# Substitutions in a helical minibinder directed at a DUF1364 domain-containing protein

The starting design was a 93-residue minibinder that lay with its third and fourth helices against the target, a DUF1364 domain-containing protein. All structures and binding effects described here were inferred by computation, not observed experimentally.

Target sequence: MIKSKKIRESARGEDCTLRVSANCQDGETVVFCHLNTWFRGVGLKSPDLFGVYACYECHLLLDKSQVEFQDQLRALTETQMKLYDKGLLVVK

Starting binder sequence: SFRDLAREMYERMLEEVRGNGRVADMFREFMRRVMRRGPSNPREFQEAATEEMTELLEEMAERQGPSEEDLQEFLEFAVQFMIRVLIKARKES

Structure prediction before any mutation:
Amino acid sequence: MIKSKKIRESARGEDCTLRVSANCQDGETVVFCHLNTWFRGVGLKSPDLFGVYACYECHLLLDKSQVEFQDQLRALTETQMKLYDKGLLVVK
Amino acid sequence: SFRDLAREMYERMLEEVRGNGRVADMFREFMRRVMRRGPSNPREFQEAATEEMTELLEEMAERQGPSEEDLQEFLEFAVQFMIRVLIKARKES
């Protein structure tokens, strides 16, 4: 499934919402990163909008499964609020 | 009030999951736990919802319970619920 180009481009210039690396940096390296499945061994897909704005260093930690669930959820919430403010998330 | 807003969103979204009785049961239990903590504003609600999702995830690790597929669906649904409540509260502030 191809993710929305607008959602990926929305990360440009944003602050990292993960903020879990000691070397966390805002700005140029921040991209929209999909969260991994919450559970091992099952090939379930998360919704396309389940992602966070992550800088390079925090993205590496996420890929290594070194980000706690609570941090992922906080970052997801912050990111979705920003997507809503940008008009890229609609709530009925 | 904030609690009325959260309850109304809960009732609306419970209808969305009616077709999966197992997920609906988990959502009812989740909501019961969240509201028992007495959140009165968006920040308290987010904290309560986050902690109760974490608690349910940990309980799954220790017990024979819902399938991983049902738990995944529940968690994604609960996250969407929490975010919808927070967005609605912002709109009405």

On binder helix 3, Thr50, Met53 and Leu57 covered target Gln70, Leu73, Phe69 and Phe39. Helix 4 began against the target's aromatic loop residues Trp38, Phe39 and Phe50, then followed a target helix. Near its end, binder Ile87 met target Met81, Tyr84, Leu89 and Val91, and binder Arg90 formed a salt bridge with target Asp85.

Each round introduced several substitutions into the parent sequence, the best binder up to that point, so individual effects could only be inferred.

## Round 1: p.Arg12His, p.Glu76Ala, p.Lys88Leu, p.Arg90His

Relative to the parent sequence, predicted binding deteriorated with these substitutions. Binder residue 76 exchanged target Phe50 for Leu44, and His90 kept target Met81 but lost the salt bridge, as expected of a shorter, mostly neutral side chain. Binder Leu57, Leu71 and Leu75 also left target Phe39. The parent was retained.

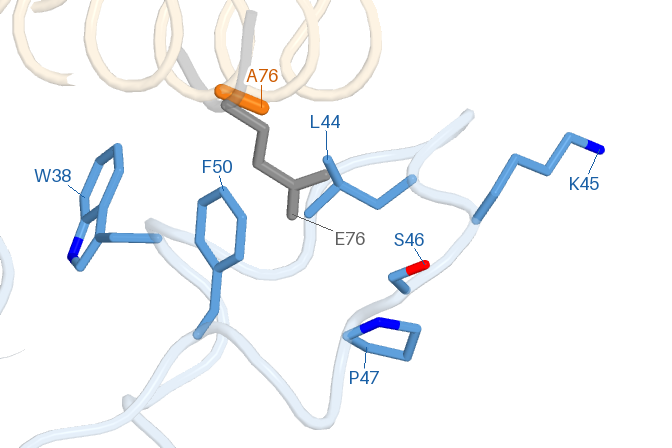
The p.Glu76Ala site, with the old side chain in gray, the new one in orange and target residues, including Leu44 and Phe50, in blue. The close-ups each come from a single predicted structure, whose polar contacts are dashed; the description keeps to bonds found in a majority of the models.

## Round 2: p.Gln46Leu, p.Val79Phe, p.Arg90Asn

This variant was predicted to bind far worse and was discarded. It could not be placed reliably on the target. Binder Val79 had fitted against target Phe50 and Leu73, where a phenyl ring may have been too bulky, while Asn90 lacked the charge to pair with target Asp85.

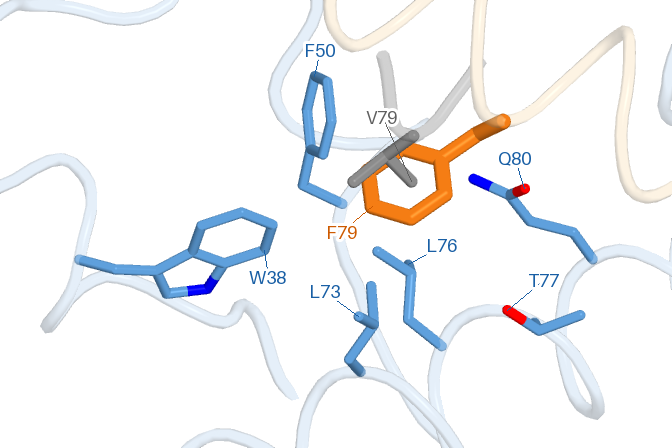
The p.Val79Phe site with target Phe50, Leu73 and Leu76.

## Round 3: p.Glu51Arg, p.Ile83Val

The model suggested that this pair left affinity higher than before, and both were carried forward. Binder Arg51, on helix 3, made no persistent target contact. Ile83 had touched target Leu76, Thr77 and Gln80, whereas valine kept only Thr77. Binder Thr54, Val79 and Leu86 gained target Phe69, Leu76 and Met81, respectively, so the smaller side chain may have let the helices settle differently.

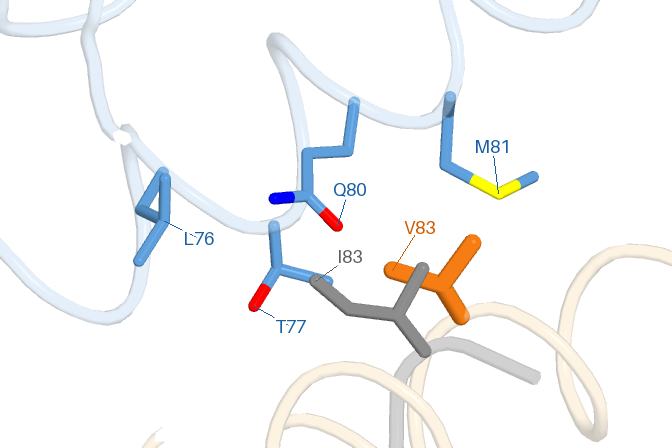
The p.Ile83Val site with target Leu76, Thr77, Gln80 and Met81.

## Round 4: p.Leu57Val, p.Leu75Phe, p.Glu76Trp, p.Val79Gln

Calculations indicated that these substitutions disfavored complex formation, and the parent stood. Binder Gln79 gained hydrogen bonds to target Thr77 and Gln80, but Trp76 lost those that glutamate had made to the backbone of target Lys45 and Ser46. Binder residues 57, 68 and 71 also released target Phe39. These losses along the loop may have outweighed the gain.

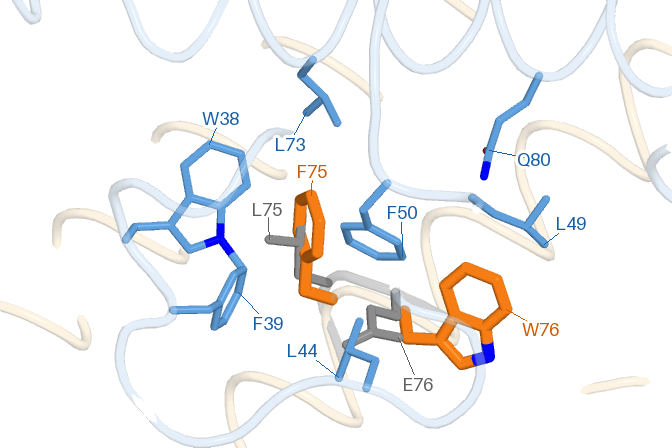
The p.Glu76Trp and p.Leu75Phe sites with target Trp38, Phe39, Leu44 and Phe50.

## Round 5: p.Glu68Ile, p.Glu73Ser

For binding to the target, this pair was predicted to be detrimental and was not kept. Early in helix 4, binder Ile68 preserved the contact with target Phe39, but the short, neutral Ser73 lost the salt bridge to target Lys45, a plausible cost in this parent.

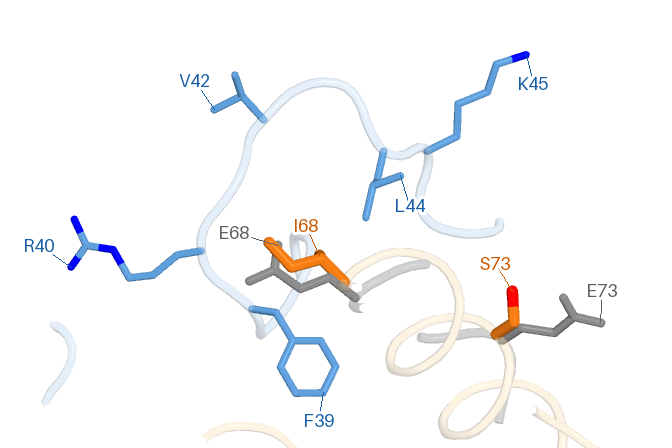
The p.Glu68Ile and p.Glu73Ser sites with target Phe39 and Lys45.

## Round 6: p.Leu57Gln, p.Glu68Ala, p.Val83Arg

The predictions marked this variant as probably a far worse binder, and it was dropped. No dependable pose emerged. Binder Arg83 put a long, charged chain where valine had rested on target Thr77, and Gln57 introduced a polar amide where leucine had met target Phe39 and Phe69. Either could have disturbed packing.

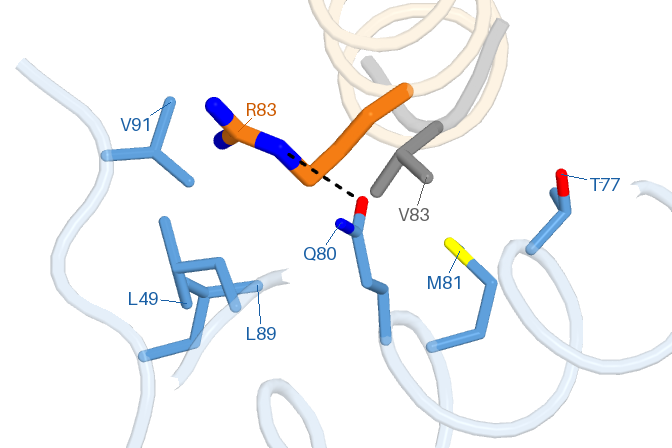
The p.Val83Arg site with target Thr77, Gln80 and Met81.

## Round 7: p.Arg12Lys, p.Leu57Ile, p.Met82Trp, p.Ile87Lys

Compared with the parent sequence, which was retained, computed binding deteriorated sharply. The variant's position on the target was uncertain. Binder Ile87 had occupied the hydrophobic patch of target Met81, Tyr84 and Val91, where burying lysine would probably be costly. Binder Trp82 also added bulk where methionine had grazed target Thr77.

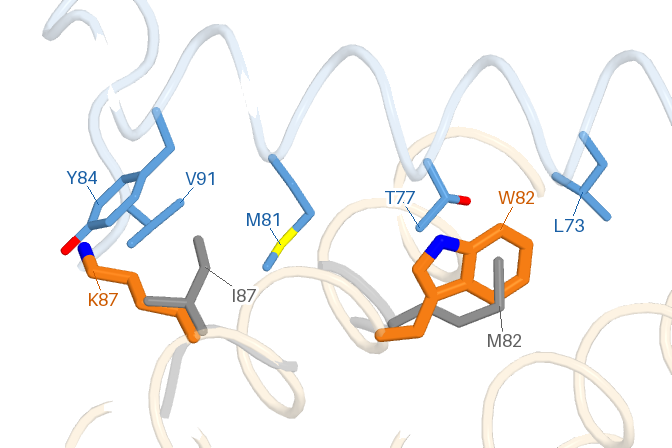
The p.Ile87Lys and p.Met82Trp sites, overlaid on the parent's pose, with target Thr77, Met81, Tyr84 and Val91.

## Round 8: p.Gly65Lys, p.Gln72Met, p.Val79Gln, p.Ile87Val

This variant was predicted to bind better and became the parent sequence. Binder Met72 laid a flexible, nonpolar chain against target Phe39 and Pro47. Gln79 packed against target Phe50 and Leu76 while hydrogen-bonding to Thr77 and Gln80, which valine's side chain could not do. Binder Val87 kept the contacts of isoleucine, and Lys65, in a loop, had no stable target partner. Since p.Val79Gln had also appeared in round 4, any benefit from it did not guarantee an overall gain.

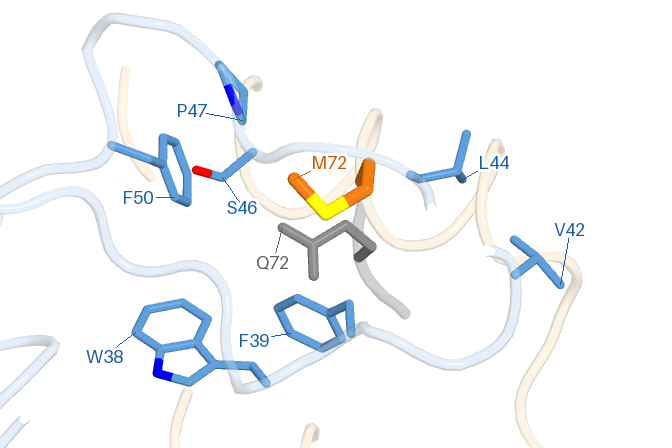
The p.Gln72Met site with target Phe39, Val42, Leu44 and Pro47.

## Round 9: p.Thr54Asn, p.Leu75Phe, p.Glu76Gln, p.Lys91Phe

The model suggested that these substitutions left affinity much lower, and none was kept. Binder Phe75 lost target Phe39, while Gln76 lost target Phe50 and only brushed Pro47. On helix 3, Asn54 scarcely reached target Gln70. Packing thus appeared to loosen along both helices.

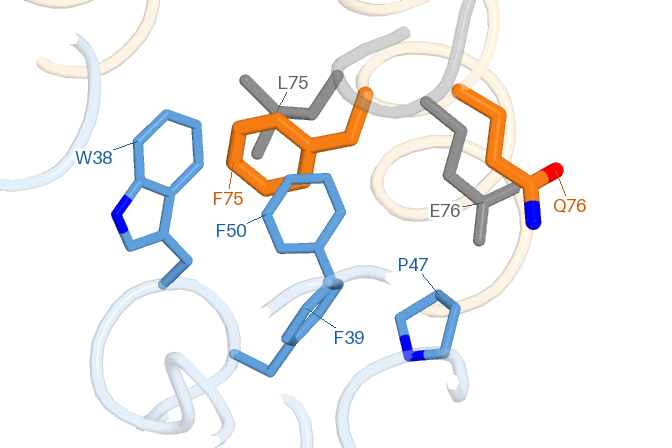
The p.Leu75Phe and p.Glu76Gln sites with target Trp38, Phe39, Pro47 and Phe50.

## Round 10: p.Leu75Tyr, p.Met82Ile, p.Arg90Lys

Calculations indicated that these substitutions favored complex formation, and all entered the parent sequence. Binder Tyr75 gave up target Trp38, kept Phe39 and Phe50, and added Thr37, Leu73 and Leu76. Its larger ring may have helped by spanning the target's loop and helix. Binder Glu58 picked up target Trp38, Lys90 conserved the salt bridge to target Asp85, and binder Ile82 remained peripheral.

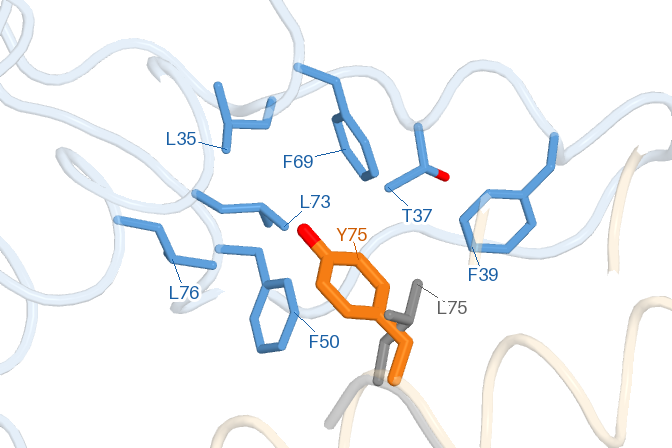
The p.Leu75Tyr site with target Thr37, Phe39, Phe50, Leu73 and Leu76.

## Round 11: p.Thr50Val, p.Leu57Phe, p.Glu76Met

For binding, this combination was predicted to be strongly detrimental, and the parent stood. Each replaced binder residue lost a partner: Val50 lost target Arg74, Phe57 lost target Phe39, and Met76 lost target Phe50. Added hydrophobic surface apparently did not compensate for a poorer fit.

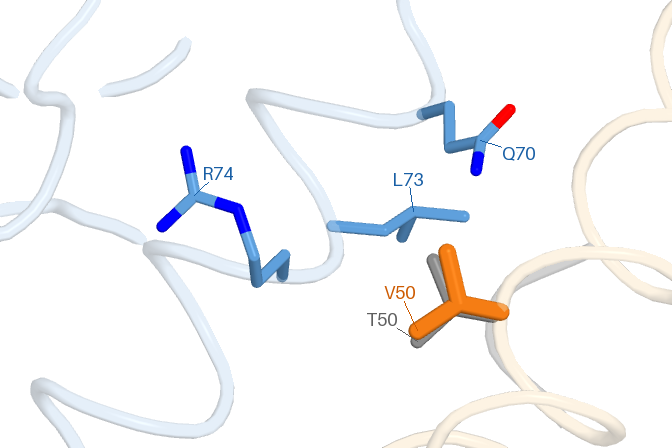
The p.Thr50Val site with target Gln70, Leu73 and Arg74.

## Round 12: p.Met9Gln, p.Glu58Asn, p.Glu76Met, p.Val87Ile

By computation this was probably a worse binder, and it was set aside. Binder Met76 and Ile87 kept their predecessors' partners, while Asn58 drew back from target Trp38, and Thr50 and Thr54 lost target Arg74 and Gln70. Weaker helix 3 packing may have contributed. The contacts did not reveal any effect of binder Gln9, on helix 1.

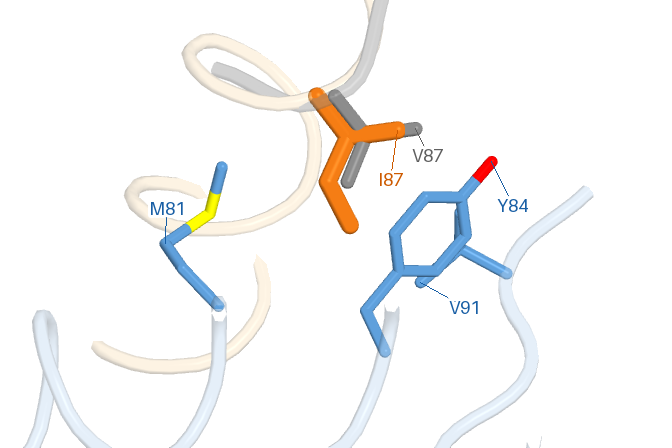
The p.Val87Ile site with target Met81, Tyr84 and Val91.

## Round 13: p.Gln46Glu, p.Glu58Arg, p.Met72Asp, p.Arg84Lys

Relative to the parent sequence, predicted binding deteriorated greatly, and the variant was discarded. The short, charged binder Asp72 lost target Phe39 and hardly reached Arg40. Binder Glu46 brought a negative charge near target Glu78, suggesting repulsion, and binder Arg58 no longer held target Trp38.

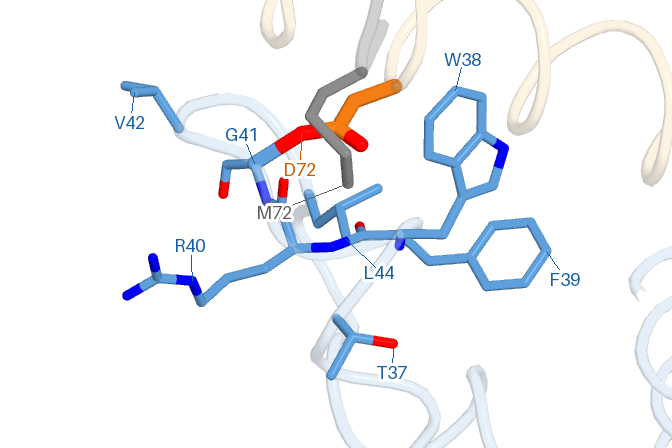
The p.Met72Asp site with target Phe39 and Arg40.

## Round 14: p.Gln46Leu, p.Thr54His, p.Glu69Gln, p.Met72Leu

This variant was predicted to bind much worse and was not adopted. Although binder Leu72 still met target Phe39, Gln69 lost target Leu44 and His54 lost target Gln70. The unchanged binder Leu57 parted from target Phe39 and Phe69, perhaps because the bulkier histidine one turn away displaced helix 3.

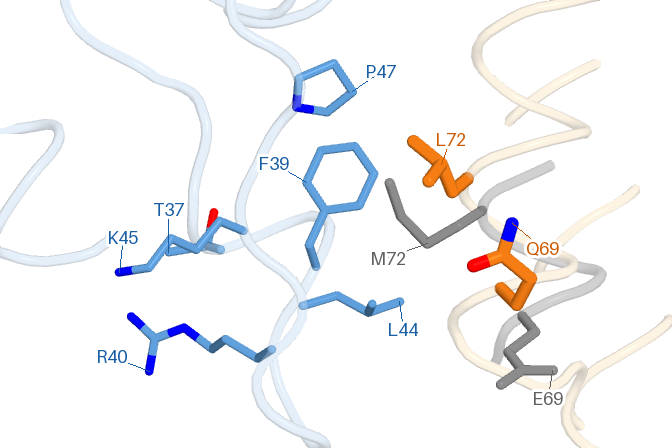
The p.Met72Leu and p.Glu69Gln sites with target Phe39, Arg40, Leu44 and Pro47.

## Round 15: p.Gln46Lys, p.Thr54Ser

The model suggested that this pair left affinity far lower, so the parent remained. Without a reliable pose, the cause was unclear. Binder Lys46 may have been repelled by target Arg74, and Ser54 lacked a methyl group that may have helped threonine pack against target Phe69 and Gln70.

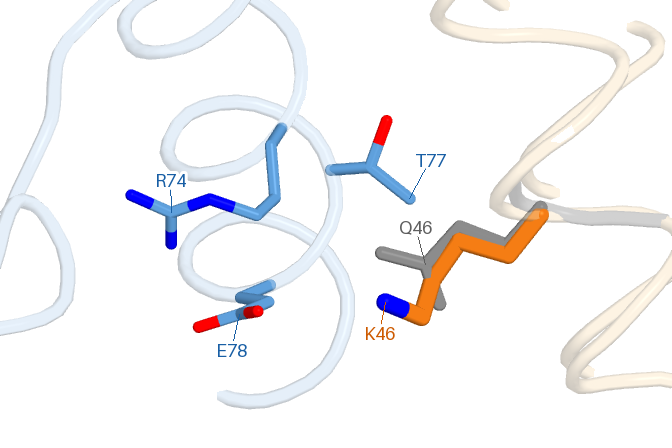
The p.Gln46Lys site, overlaid on the parent's pose, with target Arg74, Thr77 and Glu78.

## Round 16: p.Glu69Tyr, p.Gln79Phe, p.Lys90Ile

Calculations indicated that these substitutions strongly disfavored complex formation, and they were dropped. No convincing binding mode was found. The side chain of binder Phe79 could not hydrogen-bond to target Thr77 and Gln80, nor could Ile90 pair with target Asp85. As in round 2, a ring at position 79 coincided with loss of charge at 90, leaving their effects inseparable.

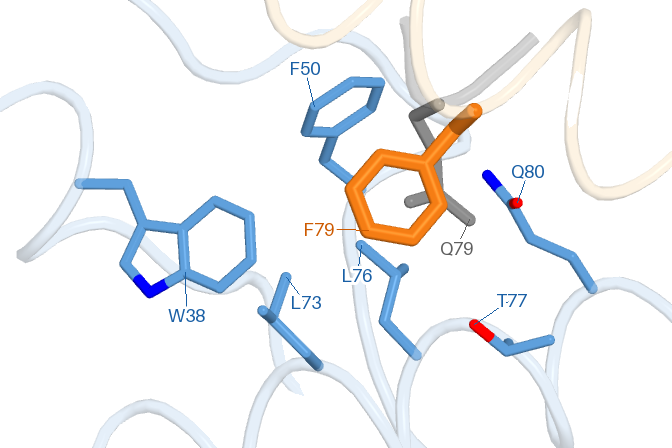
The p.Gln79Phe site with target Phe50, Leu76, Thr77 and Gln80.

## Round 17: p.Gln46Pro, p.Glu76Pro, p.Gln79Arg, p.Ile82Leu

For binding, this set was predicted to be highly detrimental, and the parent was kept. The complex could not be modelled with confidence. Proline lacks a backbone amide hydrogen and may have distorted both interface helices, while binder Arg79 was possibly too long for the site beside target Thr77 and Gln80.

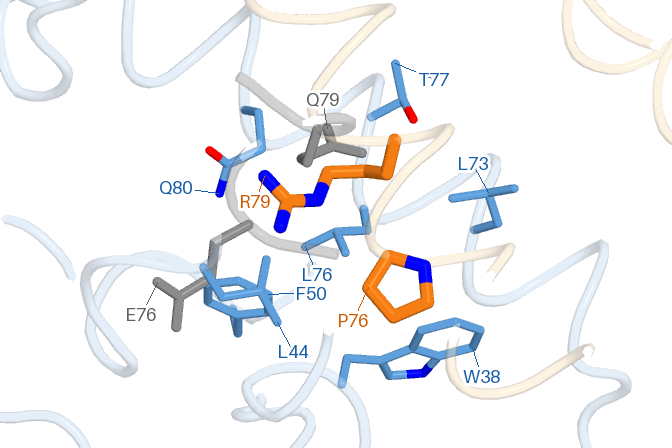
The p.Gln79Arg and p.Glu76Pro sites with target Phe50, Leu76, Thr77 and Gln80.

## The resulting design and the target's preferences

The best design was that of round 10, which combined the substitutions of rounds 3, 8 and 10. It was predicted to bind far better than the starting design, with a confidently modelled interface.

Final binder sequence: SFRDLAREMYERMLEEVRGNGRVADMFREFMRRVMRRGPSNPREFQEAATREMTELLEEMAERQKPSEEDLMEFYEFAQQFIVRVLVKAKKES

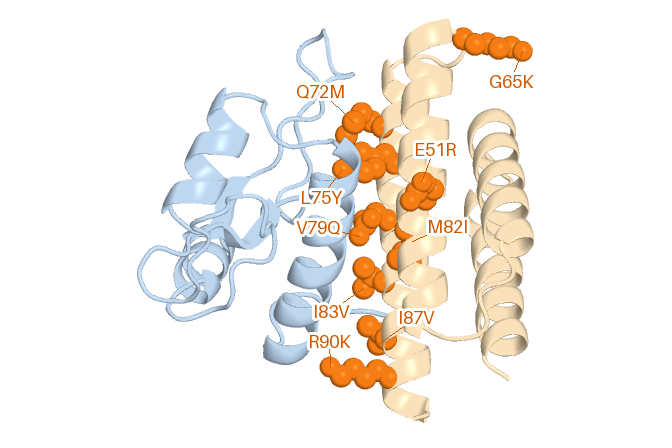
The whole final complex, with the target in pale blue, the binder in pale orange and side chains that differ from the start as orange spheres.

The predictions favored a binder whose helix 4 engaged both the target's aromatic loop and its adjoining helix. Nonpolar Leu71 and Met72 covered target Phe39, aromatic Tyr75 spanned loop and helix, and Glu76 lay against target Pro47 and Phe50. Further along, the preferred combination was a neutral amide at 79 for target Thr77 and Gln80, a compact valine at 83, a branched hydrophobic residue at 87 for target Met81, Tyr84 and Val91, and a positive charge at 90 for target Asp85. On helix 3, the predictions favored retaining Gln46, Thr50, Thr54 and Leu57, with Glu58 beside target Trp38.

Disfavored variants included those with a charge at binder position 72, 79, 83 or 87, phenylalanine at 75 or 79, a neutral residue at 90, proline in the interface helices, or any replacement of Leu57 or Glu76. Because no substitution was examined alone, these are predicted preferences drawn from combinations, and each remains provisional for an individual residue.